A nanobody against a Moraxella plasmid stabilisation system protein

We start with a nanobody of 112 residues that lies against two helices of its target and the loop between them. The target is a plasmid stabilisation system protein from Moraxella, possibly just one domain of it. Every structure and binding outcome here is computed, not measured.

The target sequence: MPQLKLSQNAVANLAELDLSAAALDKLSKAFDLVCVFPNAGQLSERAKEQGENMREKSVRVGKRGYSFLYYHNQNHDEIVVLAVKASRQNIFNILD

The starting nanobody: EVQLVESGGGLVQAGGSLRLSCVASGITLSDSGNAWYRQPPGNERDWVATIYEDKPNYADSVKGRFTVSRDNAKNTLYLQMNSLEPEDTATYYCWDFNNRIWGQGTLVTVSS

Numbering runs sequentially along each chain, without an antibody numbering scheme. The nanobody's CDR2 meets the first helix, with T50 against the target's A15 and Y52 against its Q8, V11 and A12. In CDR3, W95 touches the target's L24, F97 rests on its L14, A15 and L24, and R100 reaches along the second helix to its D32. Framework residues Y37, R45, W47 and W102 cover the target's stretch from D18 to L24.

Each step makes one or more swaps in the template, the best design so far, and is compared with it.

We begin in CDR3 with F97L, which is predicted to be very damaging. The phenylalanine lies on a hydrophobic patch formed by the target's L14, A15 and L24, and with leucine there is no reliable model of the complex. Leucine is also hydrophobic, so the ring's size or flat shape probably matters.

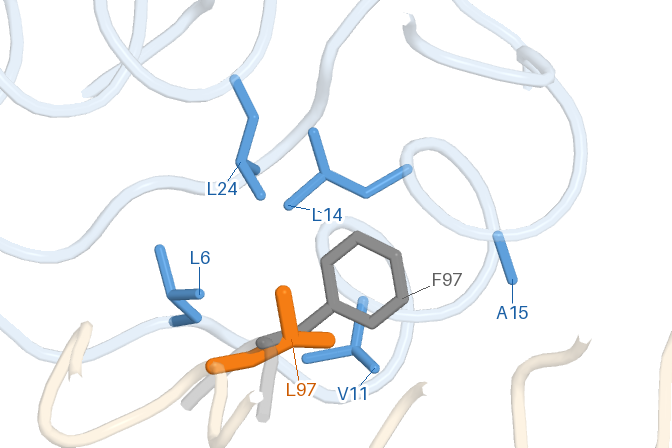
F97L beside target L6, V11, L14, A15 and L24, with the old side chain gray, the new one orange and the target's residues blue. These views use one predicted model apiece and draw its polar contacts as dashes; the text counts only contacts that most of the models share.

F97N ranks far lower than the template. Again no dependable pose emerges. A small polar amide is presumably a poor cover for the nonpolar side chains that the ring touches.

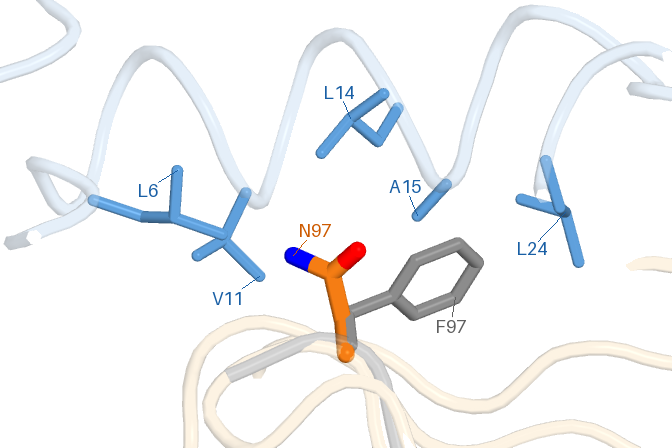
F97N, laid onto the earlier design's pose, with target L6, V11, L14, A15 and L24.

With R100N, also in CDR3, computed binding goes down sharply. The arginine lies against the target's L4, S28 and F31, hydrogen bonds to S28 and forms a salt bridge with D32. Asparagine, shorter and uncharged, leaves the placement of the nanobody uncertain.

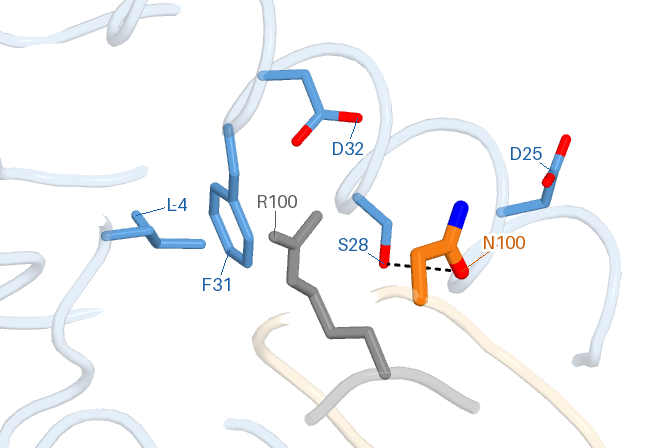
R100N with target L4, D25, S28, F31 and D32.

R100L is predicted to be tolerated, with about the same rank. Leucine gives up arginine's polar bonds but still touches the target's S28 and F31, and reaches L6 instead of L4. The nanobody's W102 also gains a hydrogen bond to target D25. Nonpolar contact can apparently stand in for the salt bridge. The template keeps arginine.

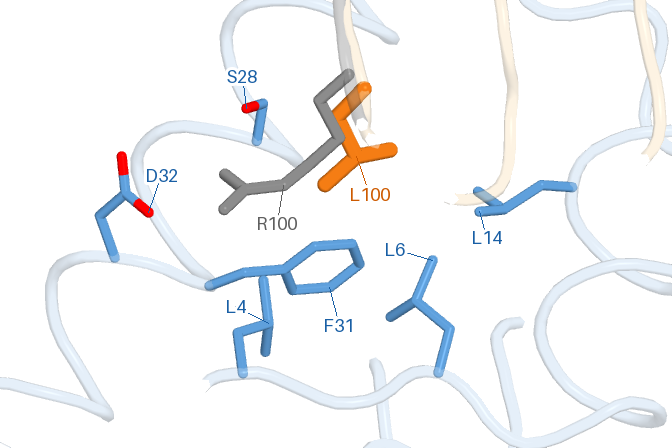
R100L with target L4, L6, L14, S28, F31 and D32.

F97M is predicted to bind much worse. Methionine touches the target's V11 but loses the ring's contacts with L14, A15 and L24. A flexible hydrophobic chain seems unable to fill the space as the ring does.

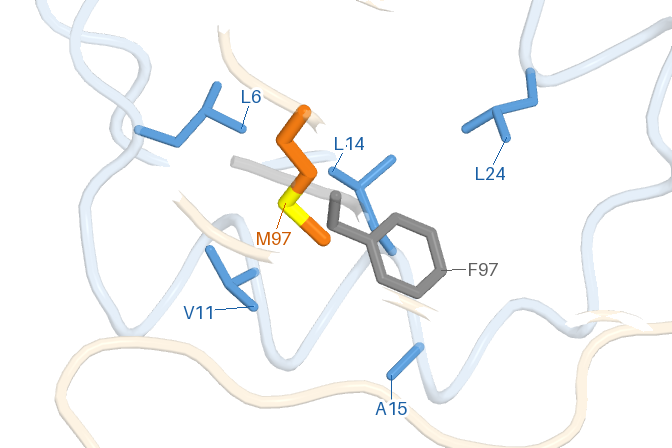
F97M with target L6, V11, L14, A15 and L24.

With F97S, the modelled interaction gets far weaker. Serine removes nearly all the bulk facing the target's L14 and L24, and no convincing complex results. Phenylalanine stays.

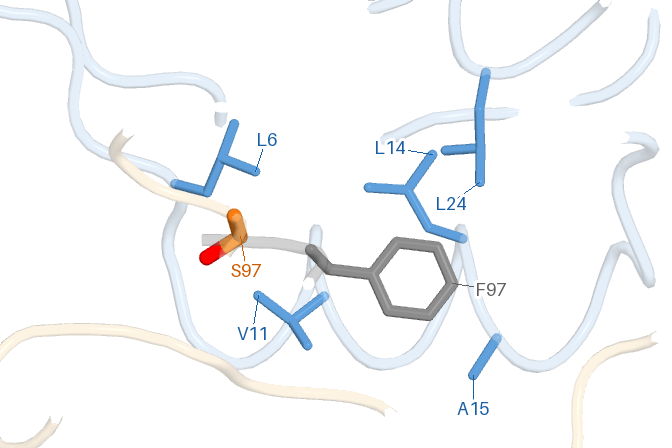
F97S with target L6, V11, L14, A15 and L24.

R100G ranks far lower. Glycine has no side chain to lay against the target's S28 and F31, and the pose becomes unreliable. Added backbone flexibility may contribute, but the pattern suggests a need for substantial nonpolar surface, which leucine and the stem of arginine both supply.

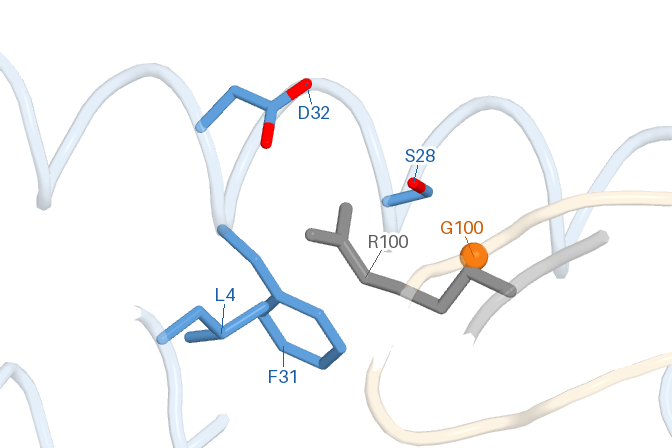
R100G with target L4, S28, F31 and D32.

In CDR1, G33A is predicted to be advantageous. Glycine only grazes the target's V11, while alanine lightly touches both V11 and A15, and the nanobody's F97 loses its contact with A15. The methyl group may fill a small gap or steady the backbone, though such faint contacts do not settle the reason. A33 enters the template.

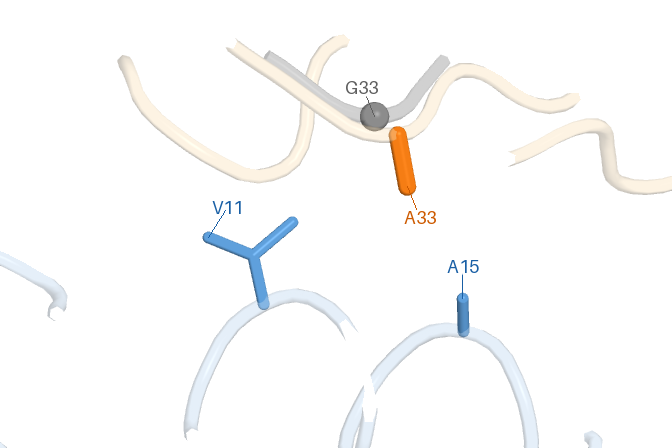
G33A with target V11 and A15.

For T50S+Y52N+R100K, computed binding goes down a long way. In CDR2, S50 stays against the target's A15 and adds a hydrogen bond to its backbone. N52, however, only brushes target Q8, V11 and A12, without tyrosine's hydrogen bonds to Q8. K100 touches just the target's S28, giving up L4, F31 and D32 despite its positive charge, and the nanobody's Y37 loses target A21. Reduced packing is a plausible cause, but we cannot blame any one swap.

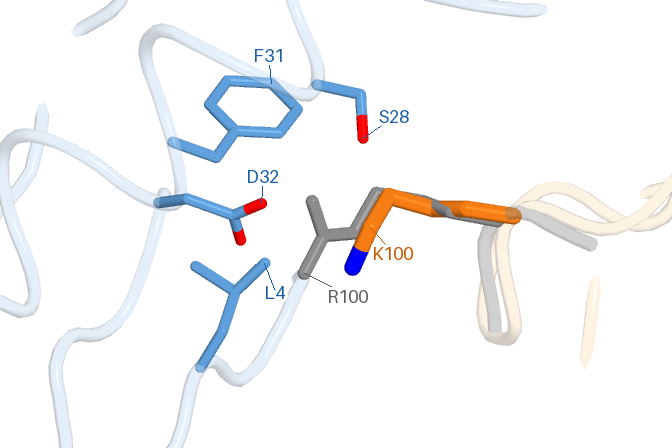
R100K with target L4, S28, F31 and D32.

D31N, in CDR1, leaves the rank about unchanged. The aspartate residue hydrogen bonds to the target's Q8 through its backbone, whereas asparagine makes only glancing contact. Neither that bond nor the negative charge looks essential.

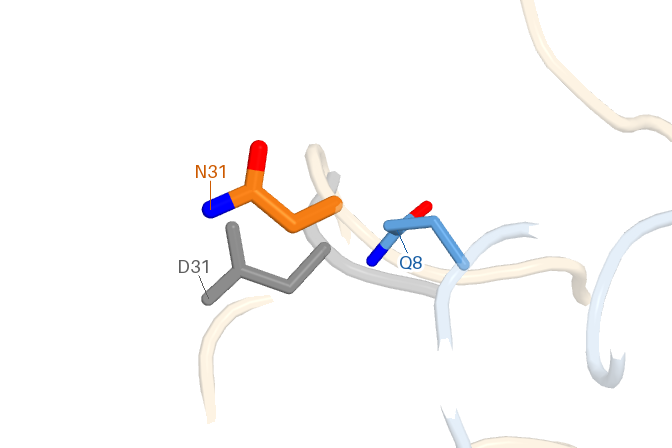
D31N with target Q8.

Y52M is predicted to bind about as well as the template. Methionine drops the hydrogen bonds to the target's Q8 and the contact with A15, but still covers V11 and A12, and the nanobody's F97 regains target A15. Covering this nonpolar helix face probably matters more than bonding to Q8. Tyrosine remains in the template.

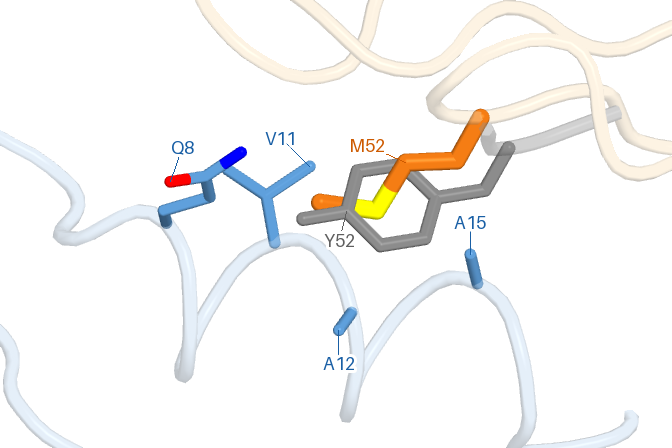
Y52M with target Q8, V11, A12 and A15.

T50L is predicted to be severely damaging. Threonine sits directly against the target's A15, and with leucine no trustworthy pose is found. The larger side chain likely has no room so close to the helix.

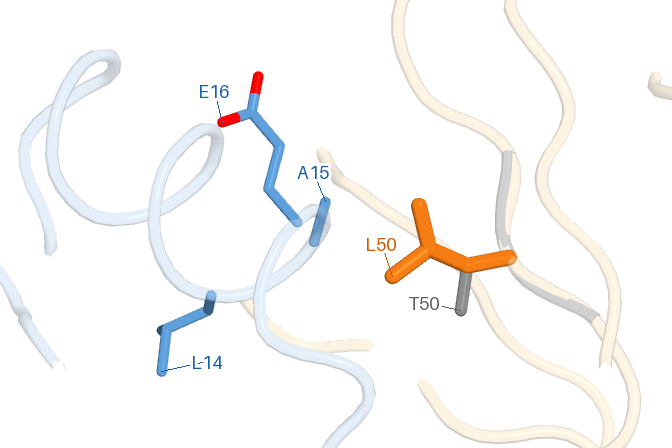
T50L, laid onto the earlier design's pose, with target L14, A15 and E16.

With D31Y, computed binding holds about level. Tyrosine makes no consistent contact with the target, so the backbone bond to target Q8 goes, and the nanobody's Y52 also loses hydrogen bonding to Q8. Once more, these bonds seem dispensable.

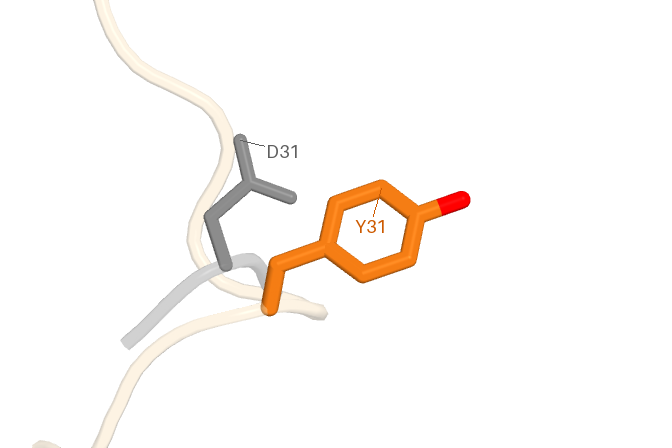
D31Y, with no target residue close enough to be drawn.

D31I is also predicted to be tolerated, without a gain. Isoleucine keeps the backbone hydrogen bond to the target's Q8. Charged, polar, aromatic and branched side chains all rank alike here, probably because they contribute little to the interface. We keep aspartate.

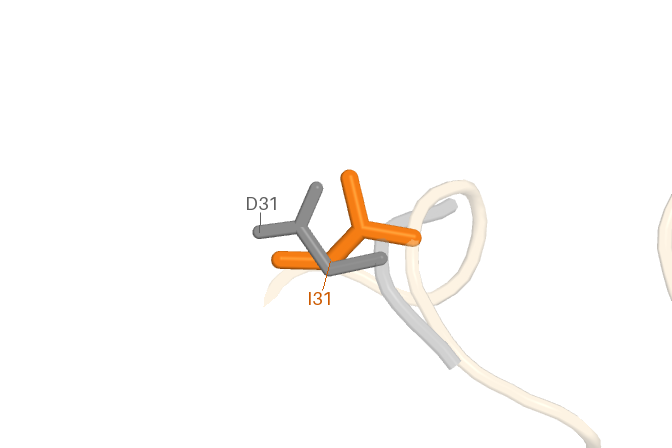
D31I, with no target residue near enough to be drawn.

With A33E, the modelled interaction gets much weaker. Alanine's light contact with the target's V11 and A15 gives way to an uncertain pose. Glutamate probably pushes both bulk and an unpaired charge into a tight, nonpolar spot.

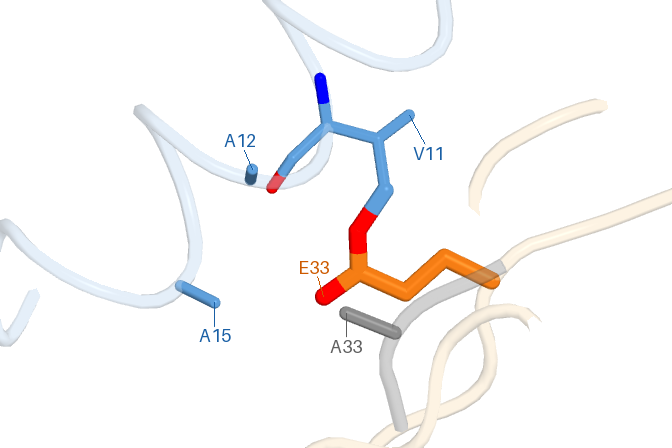
A33E with target V11, A12 and A15.

N98K, in CDR3, is predicted to bind better. Asparagine only skims the target's L6 and V11, while lysine settles against V11, plausibly using the hydrocarbon part of its side chain. Elsewhere in the nanobody, F97 regains target A15 and Y52 loses hydrogen bonding to target Q8. K98 joins A33 in the template.

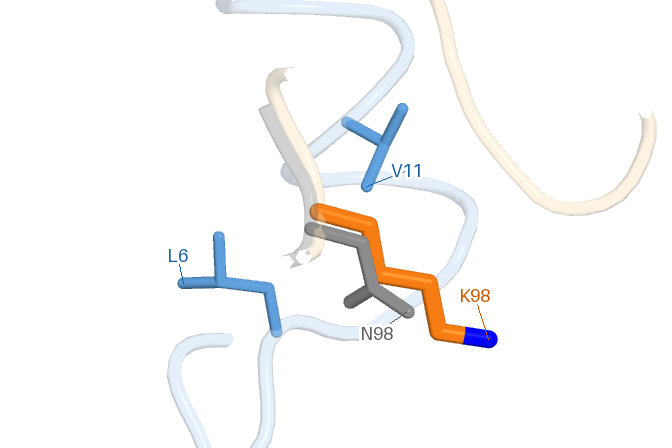
N98K with target L6 and V11.

Y52N+W95Y+K98D ranks lower. N52 keeps the target's A15 but leaves V11 and A12, while Y95 still touches target L24 and D98 still touches target V11. The lost cover on the first helix may be responsible, but the smaller ring at 95 and the reversed charge at 98 could also count. None of these swaps is kept.

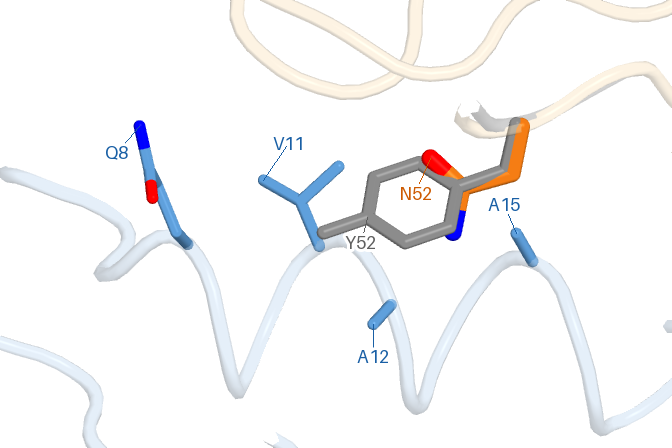
Y52N with target Q8, V11, A12 and A15.

With K98L, the modelled interaction is about as strong as before. Leucine lies against the target's L6 as well as V11, while the nanobody's R100 loses target L4. This suggests that nonpolar contact can serve here without a positive charge. Lysine stays.

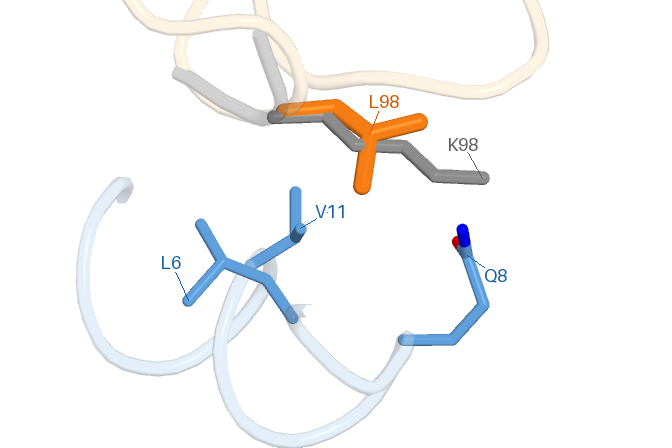
K98L with target L6, Q8 and V11.

For S30A+D54T+N57R, computed binding goes up. Position 30 in CDR1 and position 54 in CDR2 have no lasting contact with the target before or after. At 57, also in CDR2, asparagine barely reaches the target's D18. Arginine forms a salt bridge with it, lies against target E16 and hydrogen bonds to the backbone of target A15 and L17, while the nanobody's F97 loses A15. A long, positive hydrogen bond donor suits the end of a helix, with its free carbonyls and, here, acidic neighbours. R57 is thus the likeliest source of the gain, though it is never tested alone. All three swaps are carried forward.

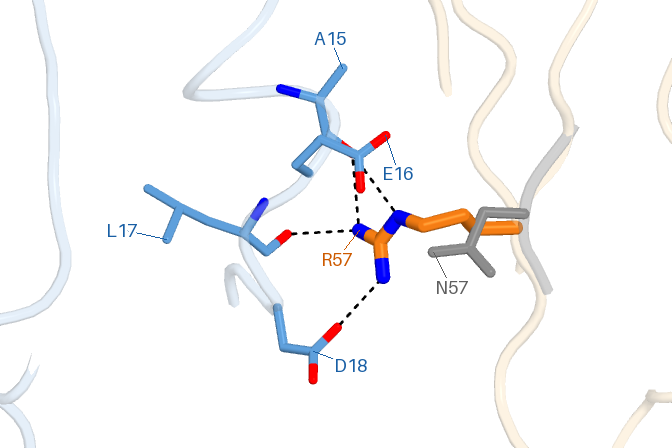
N57R with target A15, E16, L17 and D18.

The best design overall is therefore S30A+G33A+D54T+N57R+N98K. It is predicted to bind far better than the starting nanobody, and its interface is modelled with confidence. In this complex, the nanobody's K98 also hydrogen bonds to the target's Q8.

The final sequence: EVQLVESGGGLVQAGGSLRLSCVASGITLADSANAWYRQPPGNERDWVATIYETKPRYADSVKGRFTVSRDNAKNTLYLQMNSLEPEDTATYYCWDFKNRIWGQGTLVTVSS

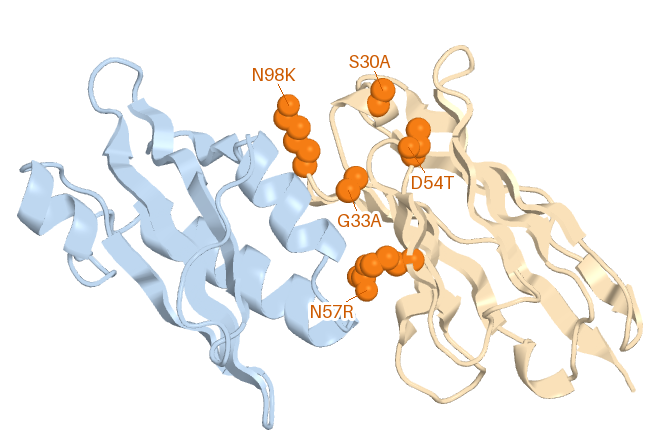
The whole final complex, with the target pale blue, the nanobody pale orange and the side chains that differ from the start as orange spheres.

So what does this target want from a binder? The predictions favor close nonpolar cover of its helices. The clearest requirement is the nanobody's F97 over target L14 and L24, where leucine, methionine, asparagine and serine all rank far lower. Position 100 needs enough side chain to lie against target S28 and F31, with arginine or leucine serving. Over target V11, the predictions favor tyrosine or methionine at 52 and lysine or leucine at 98. Facing target A15, they favor small residues, alanine at 33 and threonine at 50.

At the edge, arginine at 57 appears to suit the target's helix end and D18, with the caveat that it arrives alongside other swaps. The nanobody's Y37, R45, W95 and W102 hold the target's stretch from L19 to L24, although none is varied alone, and its position 31 accepts every residue tried. What the predictions discourage is losing the ring at 97, shrinking 100 to asparagine or glycine, and crowding the first helix with leucine at 50 or glutamate at 33.